# Shaping an antibody Fv against a Bacillus AraC family regulator

The starting design is an antibody Fv that sits across strands and loops of its target, an AraC family transcriptional regulator from Bacillus (possibly just one domain of it). All the structures and binding effects described here, however reasonable they look, come from computation and have not been measured.

Target sequence: MNDNFLTEWMLGGKTPSNYFLYNTFDINGINKFVHYLHSIQKIEGYGVVFCFLNKNLYLGKRIKLSGMIRTKSIQEYADLWIRGEKPNDLWEMKSLECEPIKEKESWKEYSIIVDIPIDVKRLSVGLTLKGEGHIWFHSMKVEIIK

Starting design: VH: QVQLQQSRAELARPGASVKMSCKASGYSITYFAIQWVKQRPGQALEWIGYIMPSADLLKNNQKFKDKATLTADKSSSTAYMQLSSLTSDDSAVYYCARLTNGYSYWGQGTTLTVSS VL: DIVLTQSPAILSVTPGDSVSLSCRASQSVGGWLHWYQQRSHESPRLLITYASRLQSGIPSRFSGNGSGTDFTLNINSVETEDFGMYFCQQIYIEPFTFGGGTKLEIK

Predicted structure:
């Protein structure tokens, strides 16, 4: 694995007990270790897989979050996002809301770009699975692009 | 109310094959990853593999690749494990269980005794 | 394969004692580790998922912590029903290996 990739993923969301997160080796010809988040029954709510970033590396910077994502049987949507928390207020979450991931069984690169305010107290990135579905992902990384 | 009911204890001779079942009730196994686990008396659990029909996923521990064959029948909501070329080392209790981070669903176990 | 080493192998205690059971992984598994209890003649019972998430129906005297390679299952004020075997399992990567277990027994 490349040392610049995010690896410390955690399960969250409104109803995390309705989701399962683990790692698998993808045999669909990409021969890579991938992360796998999926629903475990008919459910309402959402699950999230996320990482915290070392905010001190990114304060005042323009950053790009990118990665390879594959989905199957998405009931509502999957979404990629960056979220910053400010003192007393939530900072705007930047996401793919206008073009959420509905269904893409082949691997595709997704990315979002955001400017990080200097007063962010906690910075995170993640994927949301709303309702039922399957998300595989790998090679998620954050880059400073000025 | 999900329950996993496993088939009865088996007695077999070396070289034979056995096929164990794990029937789910309450919900279809289509949406579950069903794992299989071996436990010899007084020993640790060994992970054999899992099957998840909704994602067309089947994974085996390489240690059991030529020993255990996992299948599922969606219409009867039953998972199966066939053990082949039996030896005394295959004598153990075998569990099926749902892979989950929620309520725990384990079958009661199927005891296999292989004796000459 | 990731090896999980549990210690101690046997832990003898009096009901009311508080104990900690260790699980150490041969490489980082992040937080992707489950804990199970197995009472004599029973199927394993899931206690903790993802290192620290207590499962529904499990008493609050059970808790888990740790990440990376070092994980702990805590039992606050052991009750007589808690005696038995405890196993950790990593779900970081196949094969999803188990630890060798810790036997919790009455002193």
């Amino acid at each position: 694995m490349n040392d610049n990739f995010l690896t410390e993923w955690m399960l969250g969301g409104k109803t995390p007990s309705n989701y399962f997160l683990y790692n698998t080796f993808d045999i669909n010809g990409i021969n890579k270790f991938v992360h796998y988040l999926h629903s475990i029954q008919k459910i309402e709510g959402y699950g999230v897989v996320f990482c915290f970033l070392n905010k001190n590396l990114y304060l005042g910077k323009r950053i790009k979050l990118s990665g390879m994502i594959r989905t199957k049987s998405i009931q509502e949507y999957a979404d990629l996002w960056i979220r910053g928390e400010k003192p007393n207020d939530l900072w705007e979450m930047k996401s793919l809301e206008c073009e959420p991931i509905k269904e893409k069984e082949s691997w595709k690169e997704y990315s979002i770009i955001v400017d990080i305010p200097i007063d962010v107290k906690r910075l995170s990135v993640g994927l949301t699975l709303k309702g039922e579905g399957h998300i595989w992902f790998h090679s998620m990384k954050v880059e400073i692009i000025k | 109310q999900v329950q996993l009911q496993q088939s009865r204890a088996e007695l077999a001779r070396p070289g034979a094959s056995v096929k164990m079942s794990c029937k789910a009730s309450g919900y279809s196994i289509t949406y579950f990853a069903i794992q299989w686990v071996k436990q010899r008396p007084g020993q640790a659990l060994e992970w054999i593999g899992y099957i998840m029909p909704s994602a067309d996923l089947l994974k085996n521990n390489q240690k059991f690749k030529d020993k255990a064959t996992l299948t599922a029948d969606k219409s009867s909501s039953t998972a199966y494990m066939q053990l082949s070329s039996l030896t005394s080392d295959d004598s153990a209790v075998y569990y099926c269980a749902r892979l989950t981070n929620g309520y725990s669903y384990w079958g009661q176990g199927t005891t296999l005794t292989v004796s000459s | 394969d990731i090896v999980l080493t549990q210690s101690p192998a046997i832990l003898s205690v009096t009901p009311g004692d508080s104990v900690s059971l260790s699980c150490r992984a041969s490489q980082s598994v992040g937080g992707w580790l489950h804990w199970y209890q197995q009472r004599s003649h029973e199927s394993p019972r899931l206690l903790i998922t993802y290192a620290s998430r207590l499962q529904s129906g499990i008493p609050s005297r059970f808790s888990g912590n740790g990440s990376g390679t070092d994980f702990t299952l805590n039992i606050n004020s052991v009750e007589t029903e808690d005696f038995g075997m405890y196993f950790c399992q990593q779900i970081y990567i196949e094969p999803f290996t188990f630890g060798g277990g810790t036997k919790l027994e009455i002193k």

Numbering is sequential along each chain. Antibody residues carry VH or VL, and all others belong to the target. Both antibody chains converge on Phe20 and Tyr22. VL also covers Trp9, Leu11, Leu21 and Phe33, while VH reaches Tyr36, His38, Gln41 and Lys72. Each design is built on, and compared with, the best so far, called the incumbent.

## 1. VL position 53

Problem: What does VL p.Arg53Tyr do in CDR-L2?

Solution: The design is predicted to bind worse. VL Arg53 hydrogen-bonds to the Leu11 backbone and rests against Pro16. A rigid tyrosine may be unable to copy that flexible reach, though the variant's placement is too uncertain to tell.

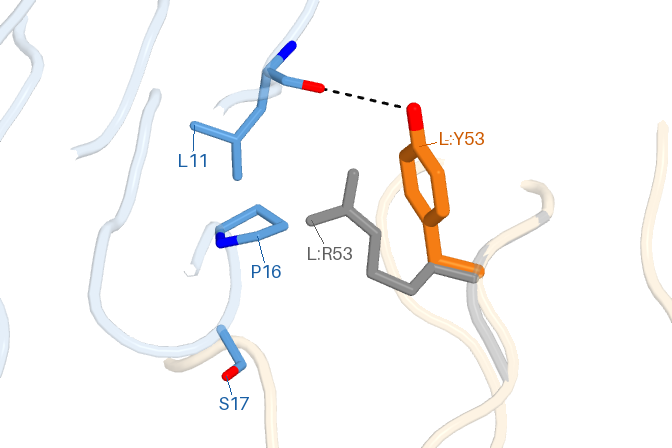
VL p.Arg53Tyr beside Leu11, Pro16 and Ser17, with the old side chain gray, the new one orange and target residues blue. Each close-up shows one of several predicted models, with close polar atoms joined by dashes; the text follows the consensus of the predictions, so the two can differ.

## 2. VL position 34

Problem: How does VL p.His34Val fare in CDR-L1?

Solution: It is a poorer predicted binder, with no dependable binding mode. VL His34 only grazes Phe20, so direct contact explains little. It may instead support neighboring antibody side chains.

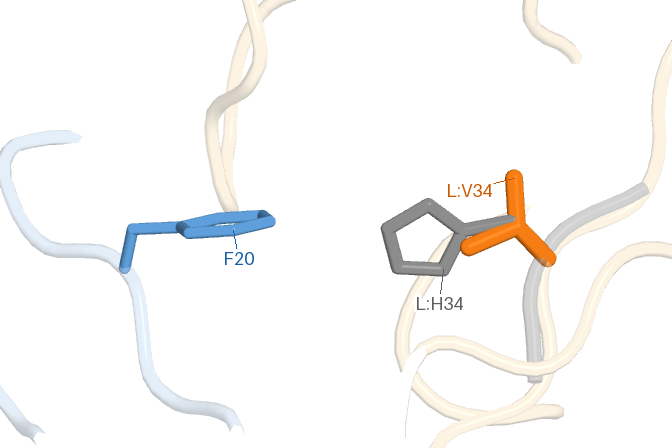
VL p.His34Val near Phe20, with the variant superimposed on the earlier design's pose.

## 3. VL positions 30 and 96

Problem: What follows from VL p.Gly30Arg/p.Phe96Leu?

Solution: The modelled interface deteriorates, leaving the Fv's position uncertain. VL Gly30 in CDR-L1 scarcely meets Glu8, while VL Phe96 in CDR-L3 packs against Tyr22. Arginine could crowd its loop, or leucine could cover Tyr22 less well, but neither swap is tested alone.

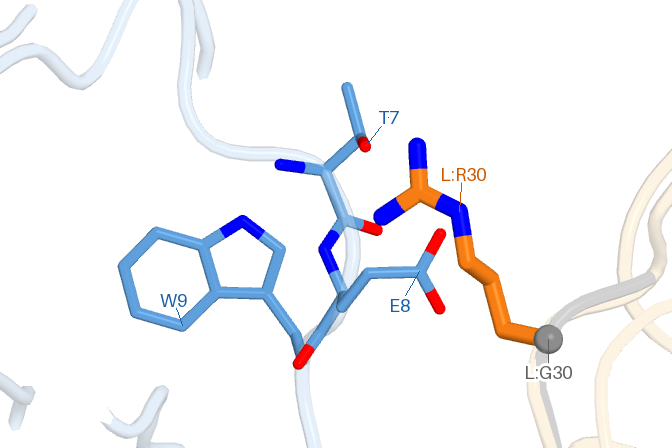
VL p.Gly30Arg near Thr7, Glu8 and Trp9, overlaid on the earlier design's pose.

## 4. VH position 56 and VL position 91

Problem: What is the effect of combining VH p.Asp56Asn / VL p.Ile91Val?

Solution: The pair is expected to reduce affinity. VH Asp56 in CDR-H2 forms a salt bridge with Lys72, and VL Ile91 in CDR-L3 leans on Phe20. One swap removes a charge and the other shortens a hydrophobic side chain. Either could matter, and no reliable complex emerges.

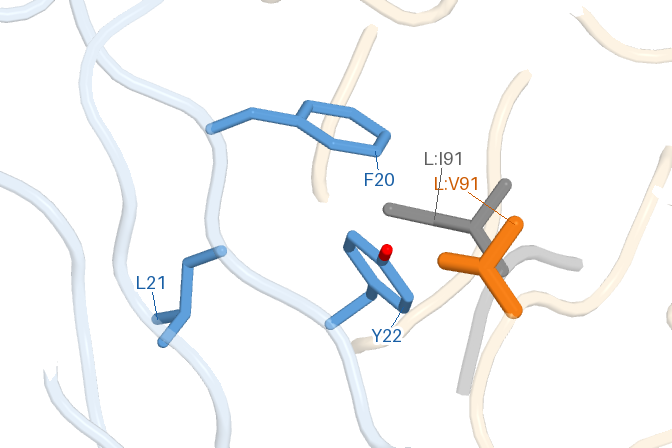
VL p.Ile91Val beside Phe20, Leu21 and Tyr22.

## 5. VH position 101

Problem: How does CDR-H3 respond to VH p.Asn101Val?

Solution: The swap is predicted to be harmful. VH Asn101 hydrogen-bonds to the backbone of Pro16 and Tyr19 while lying against Phe20. Valine's side chain cannot form hydrogen bonds, which may be why the variant finds no convincing placement.

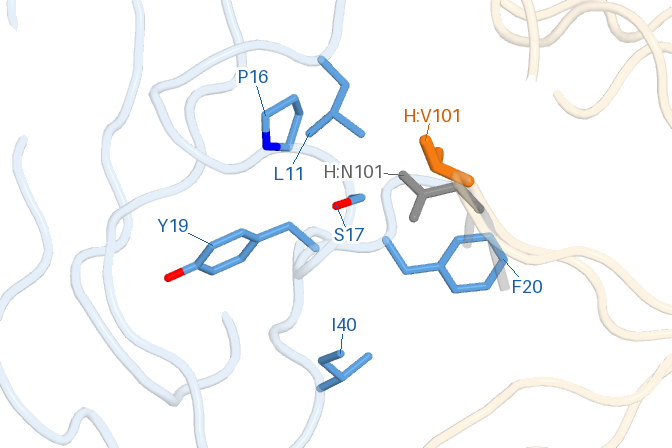
VH p.Asn101Val among Leu11, Pro16, Ser17, Tyr19, Phe20 and Ile40.

## 6. VH position 99

Problem: What happens with VH p.Leu99Gln in CDR-H3?

Solution: This design is predicted to bind worse, and how it sits is unclear. VH Leu99 packs against Phe20. A polar amide is probably a poor substitute for a hydrocarbon beside that ring. The starting design remains the incumbent.

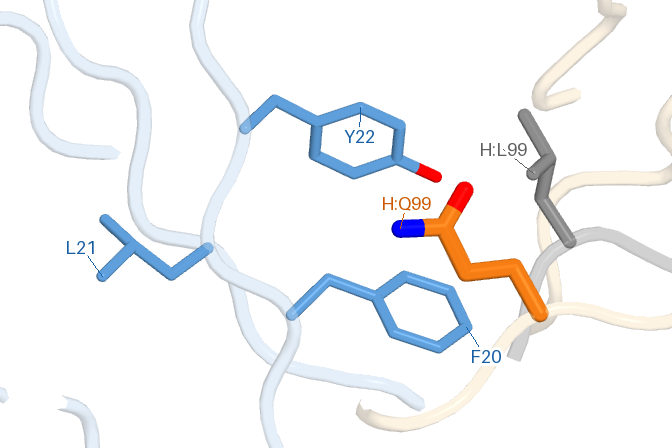
VH p.Leu99Gln near Phe20, Leu21 and Tyr22.

## 7. VL position 32

Problem: What does VL p.Trp32Phe do in CDR-L1?

Solution: The modelled interface improves, and this design becomes the incumbent. VL Trp32 hydrogen-bonds to the Trp9 backbone and packs against Trp9, Leu21, Tyr22 and Asn23. Phenylalanine keeps only the packing with Leu21 and Tyr22. Elsewhere, VH Tyr31 gains contact with Lys42, and VL Arg53 with Leu11. A smaller side chain may let the whole Fv settle more comfortably.

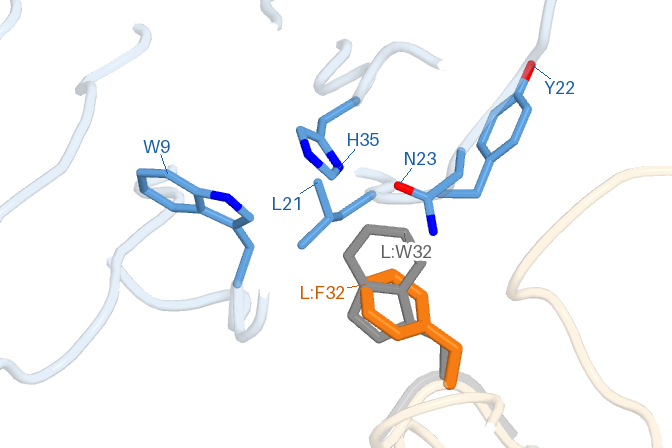
VL p.Trp32Phe with Trp9, Leu21, Tyr22, Asn23 and His35.

## 8. VL position 94

Problem: How does VL p.Glu94Thr fare in CDR-L3?

Solution: It is a far poorer predicted binder. VL Glu94 both hydrogen-bonds to Thr24 and lies against it. Threonine is shorter and uncharged, so it plausibly cannot make the same connection, but there is no trustworthy arrangement to inspect.

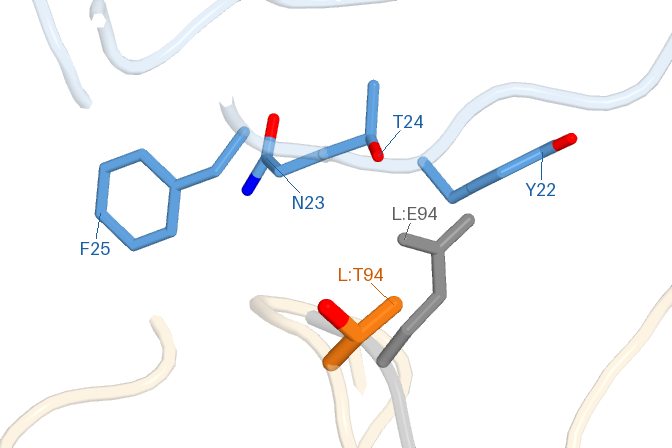
VL p.Glu94Thr near Tyr22, Asn23, Thr24 and Phe25.

## 9. VH positions 54 and 102

Problem: What follows from VH p.Ser54Glu/p.Gly102Gln?

Solution: The pair is expected to enhance affinity, and both swaps enter the incumbent. VH Ser54 in CDR-H2 only brushes Lys72, Ser73 and His134, whereas VH Glu54 hydrogen-bonds to Lys72 through its own backbone. VH Gly102 in CDR-H3 hardly reaches Ser17, whereas VH Gln102 hydrogen-bonds to the Ser17 backbone and Asn18, and packs against Ser17 and Ile40.

VH Ala55 also gains contact with Tyr36, and VL Tyr50 with Phe20. VH Tyr31 loses Lys42 and Glu132, and VH Phe32 loses Ile40. Longer polar side chains seem to suit these target loops, but the credit cannot be divided.

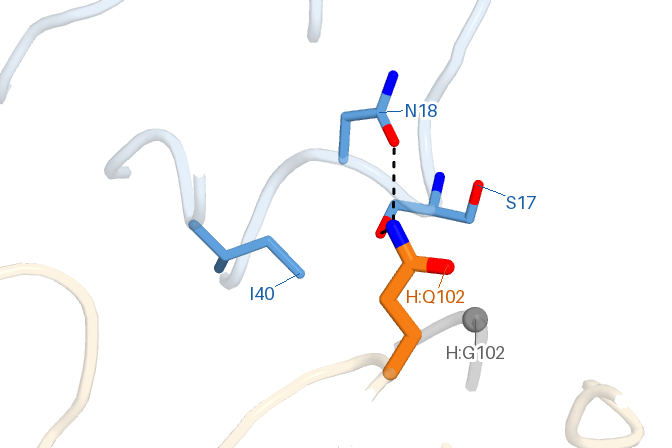
VH p.Gly102Gln beside Ser17, Asn18 and Ile40.

## 10. VH position 99

Problem: What is the effect of VH p.Leu99Ala?

Solution: The modelled interface deteriorates. Where leucine packs against Phe20, alanine makes only glancing contact with it and Ile40. VH Gln102 loses its hydrogen bonds to Ser17 and Asn18, and VH Ala55 leaves Tyr36, although VL Tyr92 gains a backbone-to-backbone bond with Asn23. Together with the glutamine result, this suggests the position needs both bulk and hydrophobicity.

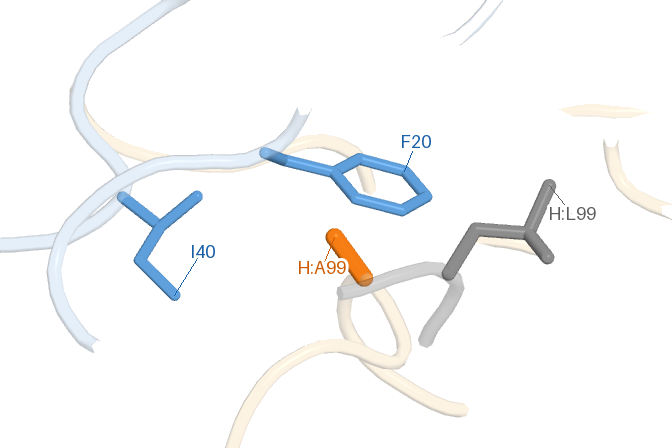
VH p.Leu99Ala near Phe20 and Ile40.

## 11. VL position 93

Problem: How does CDR-L3 respond to VL p.Ile93Asn?

Solution: The design is predicted to bind worse. Asparagine keeps isoleucine's contact with Phe33 and adds a hydrogen bond to Asn23, while VH Glu54 gains one to Ser73. However, VL Tyr92 no longer packs against Phe33. Hydrophobic cover for this ring appears to be worth more than the added bonds.

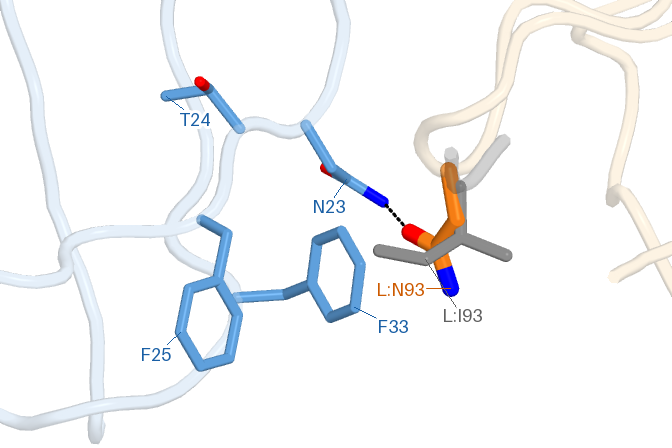
VL p.Ile93Asn with Asn23, Thr24, Phe25 and Phe33.

## 12. VH position 104

Problem: What happens with VH p.Ser104Gly in CDR-H3?

Solution: The swap is predicted to be helpful and joins the incumbent. Neither residue touches the target consistently, but nearby VH Gln102 gains a hydrogen bond to Ser17. Glycine's backbone freedom may help the loop position that glutamine.

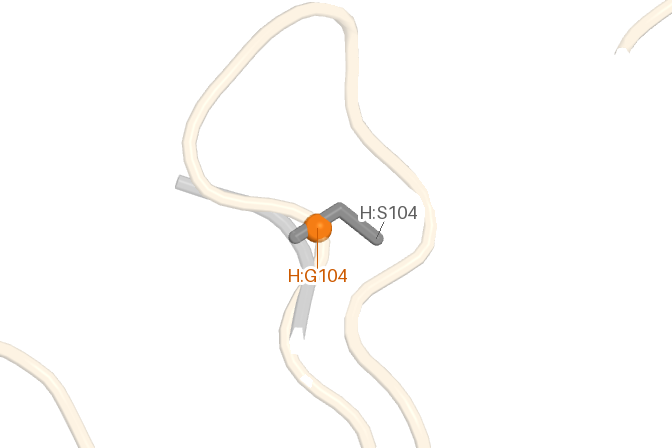
VH p.Ser104Gly, with no target residue close enough to draw.

## 13. VL position 92

Problem: What does VL p.Tyr92Phe do in CDR-L3?

Solution: It is predicted to be harmless but no improvement, so the incumbent stays. Both residues pack against Phe33 and use their backbone to hydrogen-bond with Asn23, so the hydroxyl looks dispensable. VL Arg53 loses its bond to the Leu11 backbone, with little net effect.

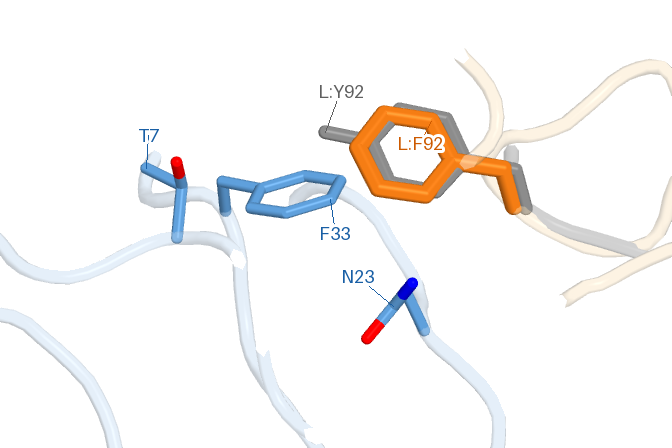
VL p.Tyr92Phe near Thr7, Asn23 and Phe33.

## 14. VH position 52

Problem: How does VH p.Met52Leu fare in CDR-H2?

Solution: The design is predicted to bind far worse. Methionine packs against His38, and leucine touches both His38 and Tyr36. Yet VH Ala55 loses Tyr36, VH Tyr27 loses Gln41, and the salt bridge with Lys72 passes from VH Glu54 to VH Asp56. VL Arg53 gains packing with Leu11. Branched leucine may displace a loop that slender methionine fits, though these shifts do not fully explain so large a decline.

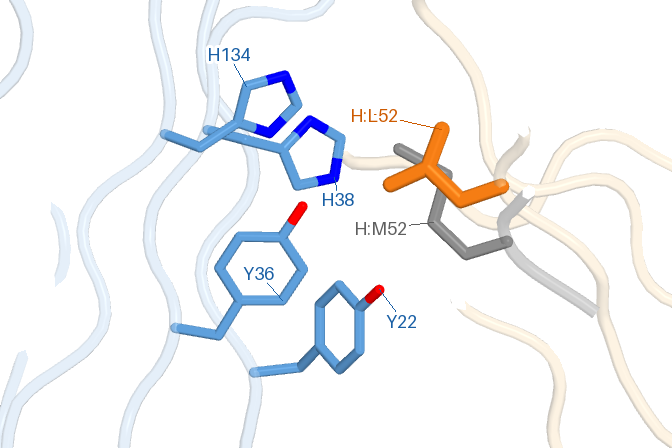
VH p.Met52Leu among Tyr22, Tyr36, His38 and His134.

## 15. VL position 32

Problem: What follows from VL p.Phe32Leu?

Solution: Predicted binding is about the same, and the incumbent stays. Phenylalanine packs against Leu21 and Tyr22, while leucine merely skims these, Trp9 and Asn23. New contacts may compensate: VL Ile91 meets Tyr22, VL Ser28 hydrogen-bonds to Glu8, and VL Tyr92 to the Thr7 backbone. An aromatic ring seems optional here.

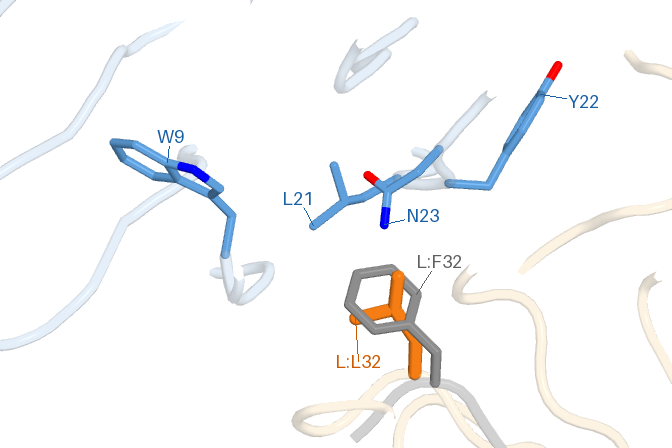
VL p.Phe32Leu with Trp9, Leu21, Tyr22 and Asn23.

## The resulting Fv

Design 12 is the best overall, carrying VH p.Ser54Glu/p.Gly102Gln/p.Ser104Gly and VL p.Trp32Phe. It is predicted to bind far better than the start, with a confidently modelled interface.

Final design: VH: QVQLQQSRAELARPGASVKMSCKASGYSITYFAIQWVKQRPGQALEWIGYIMPEADLLKNNQKFKDKATLTADKSSSTAYMQLSSLTSDDSAVYYCARLTNQYGYWGQGTTLTVSS VL: DIVLTQSPAILSVTPGDSVSLSCRASQSVGGFLHWYQQRSHESPRLLITYASRLQSGIPSRFSGNGSGTDFTLNINSVETEDFGMYFCQQIYIEPFTFGGGTKLEIK

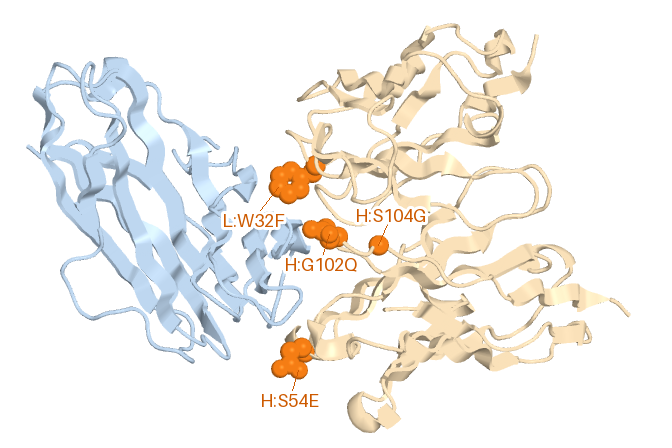
The whole final complex, with the target pale blue, the Fv pale orange and side chains that differ from the start shown as orange spheres.

## What this target wants

The predictions favor hydrophobic cover for the target's exposed rings. VH Leu99 and VL Ile91 meet Phe20, VH Tyr50 and VL Phe96 meet Tyr22, and VL Ile93 meets Phe33 alongside tyrosine or phenylalanine at VL 92. Of these, VH Tyr50 is untested, and VL 91 and 96 change only in pairs. Beside Leu21 and Tyr22, VL 32 does best with a medium-sized hydrophobic side chain, while His38 suits unbranched VH Met52.

Around this core, they favor polar side chains that reach their partners: VL Glu94 at Thr24 and the Phe25 backbone, VH Asn101 at the Pro16 and Tyr19 backbone, and VL Arg53 at the Leu11 backbone. VH Glu54 and VH Gln102 are favored as a pair, the first forming a salt bridge with Lys72 in the final model and the second bonding to Ser17. Away from the target, VH Gly104 and VL His34 are preferred.

Above all, the predictions argue against threonine at VL 94 and leucine at VH 52. They also discourage shrinking VH 99, making VH 99 or VL 93 polar, and taking the hydrogen-bonding side chain from VH 101.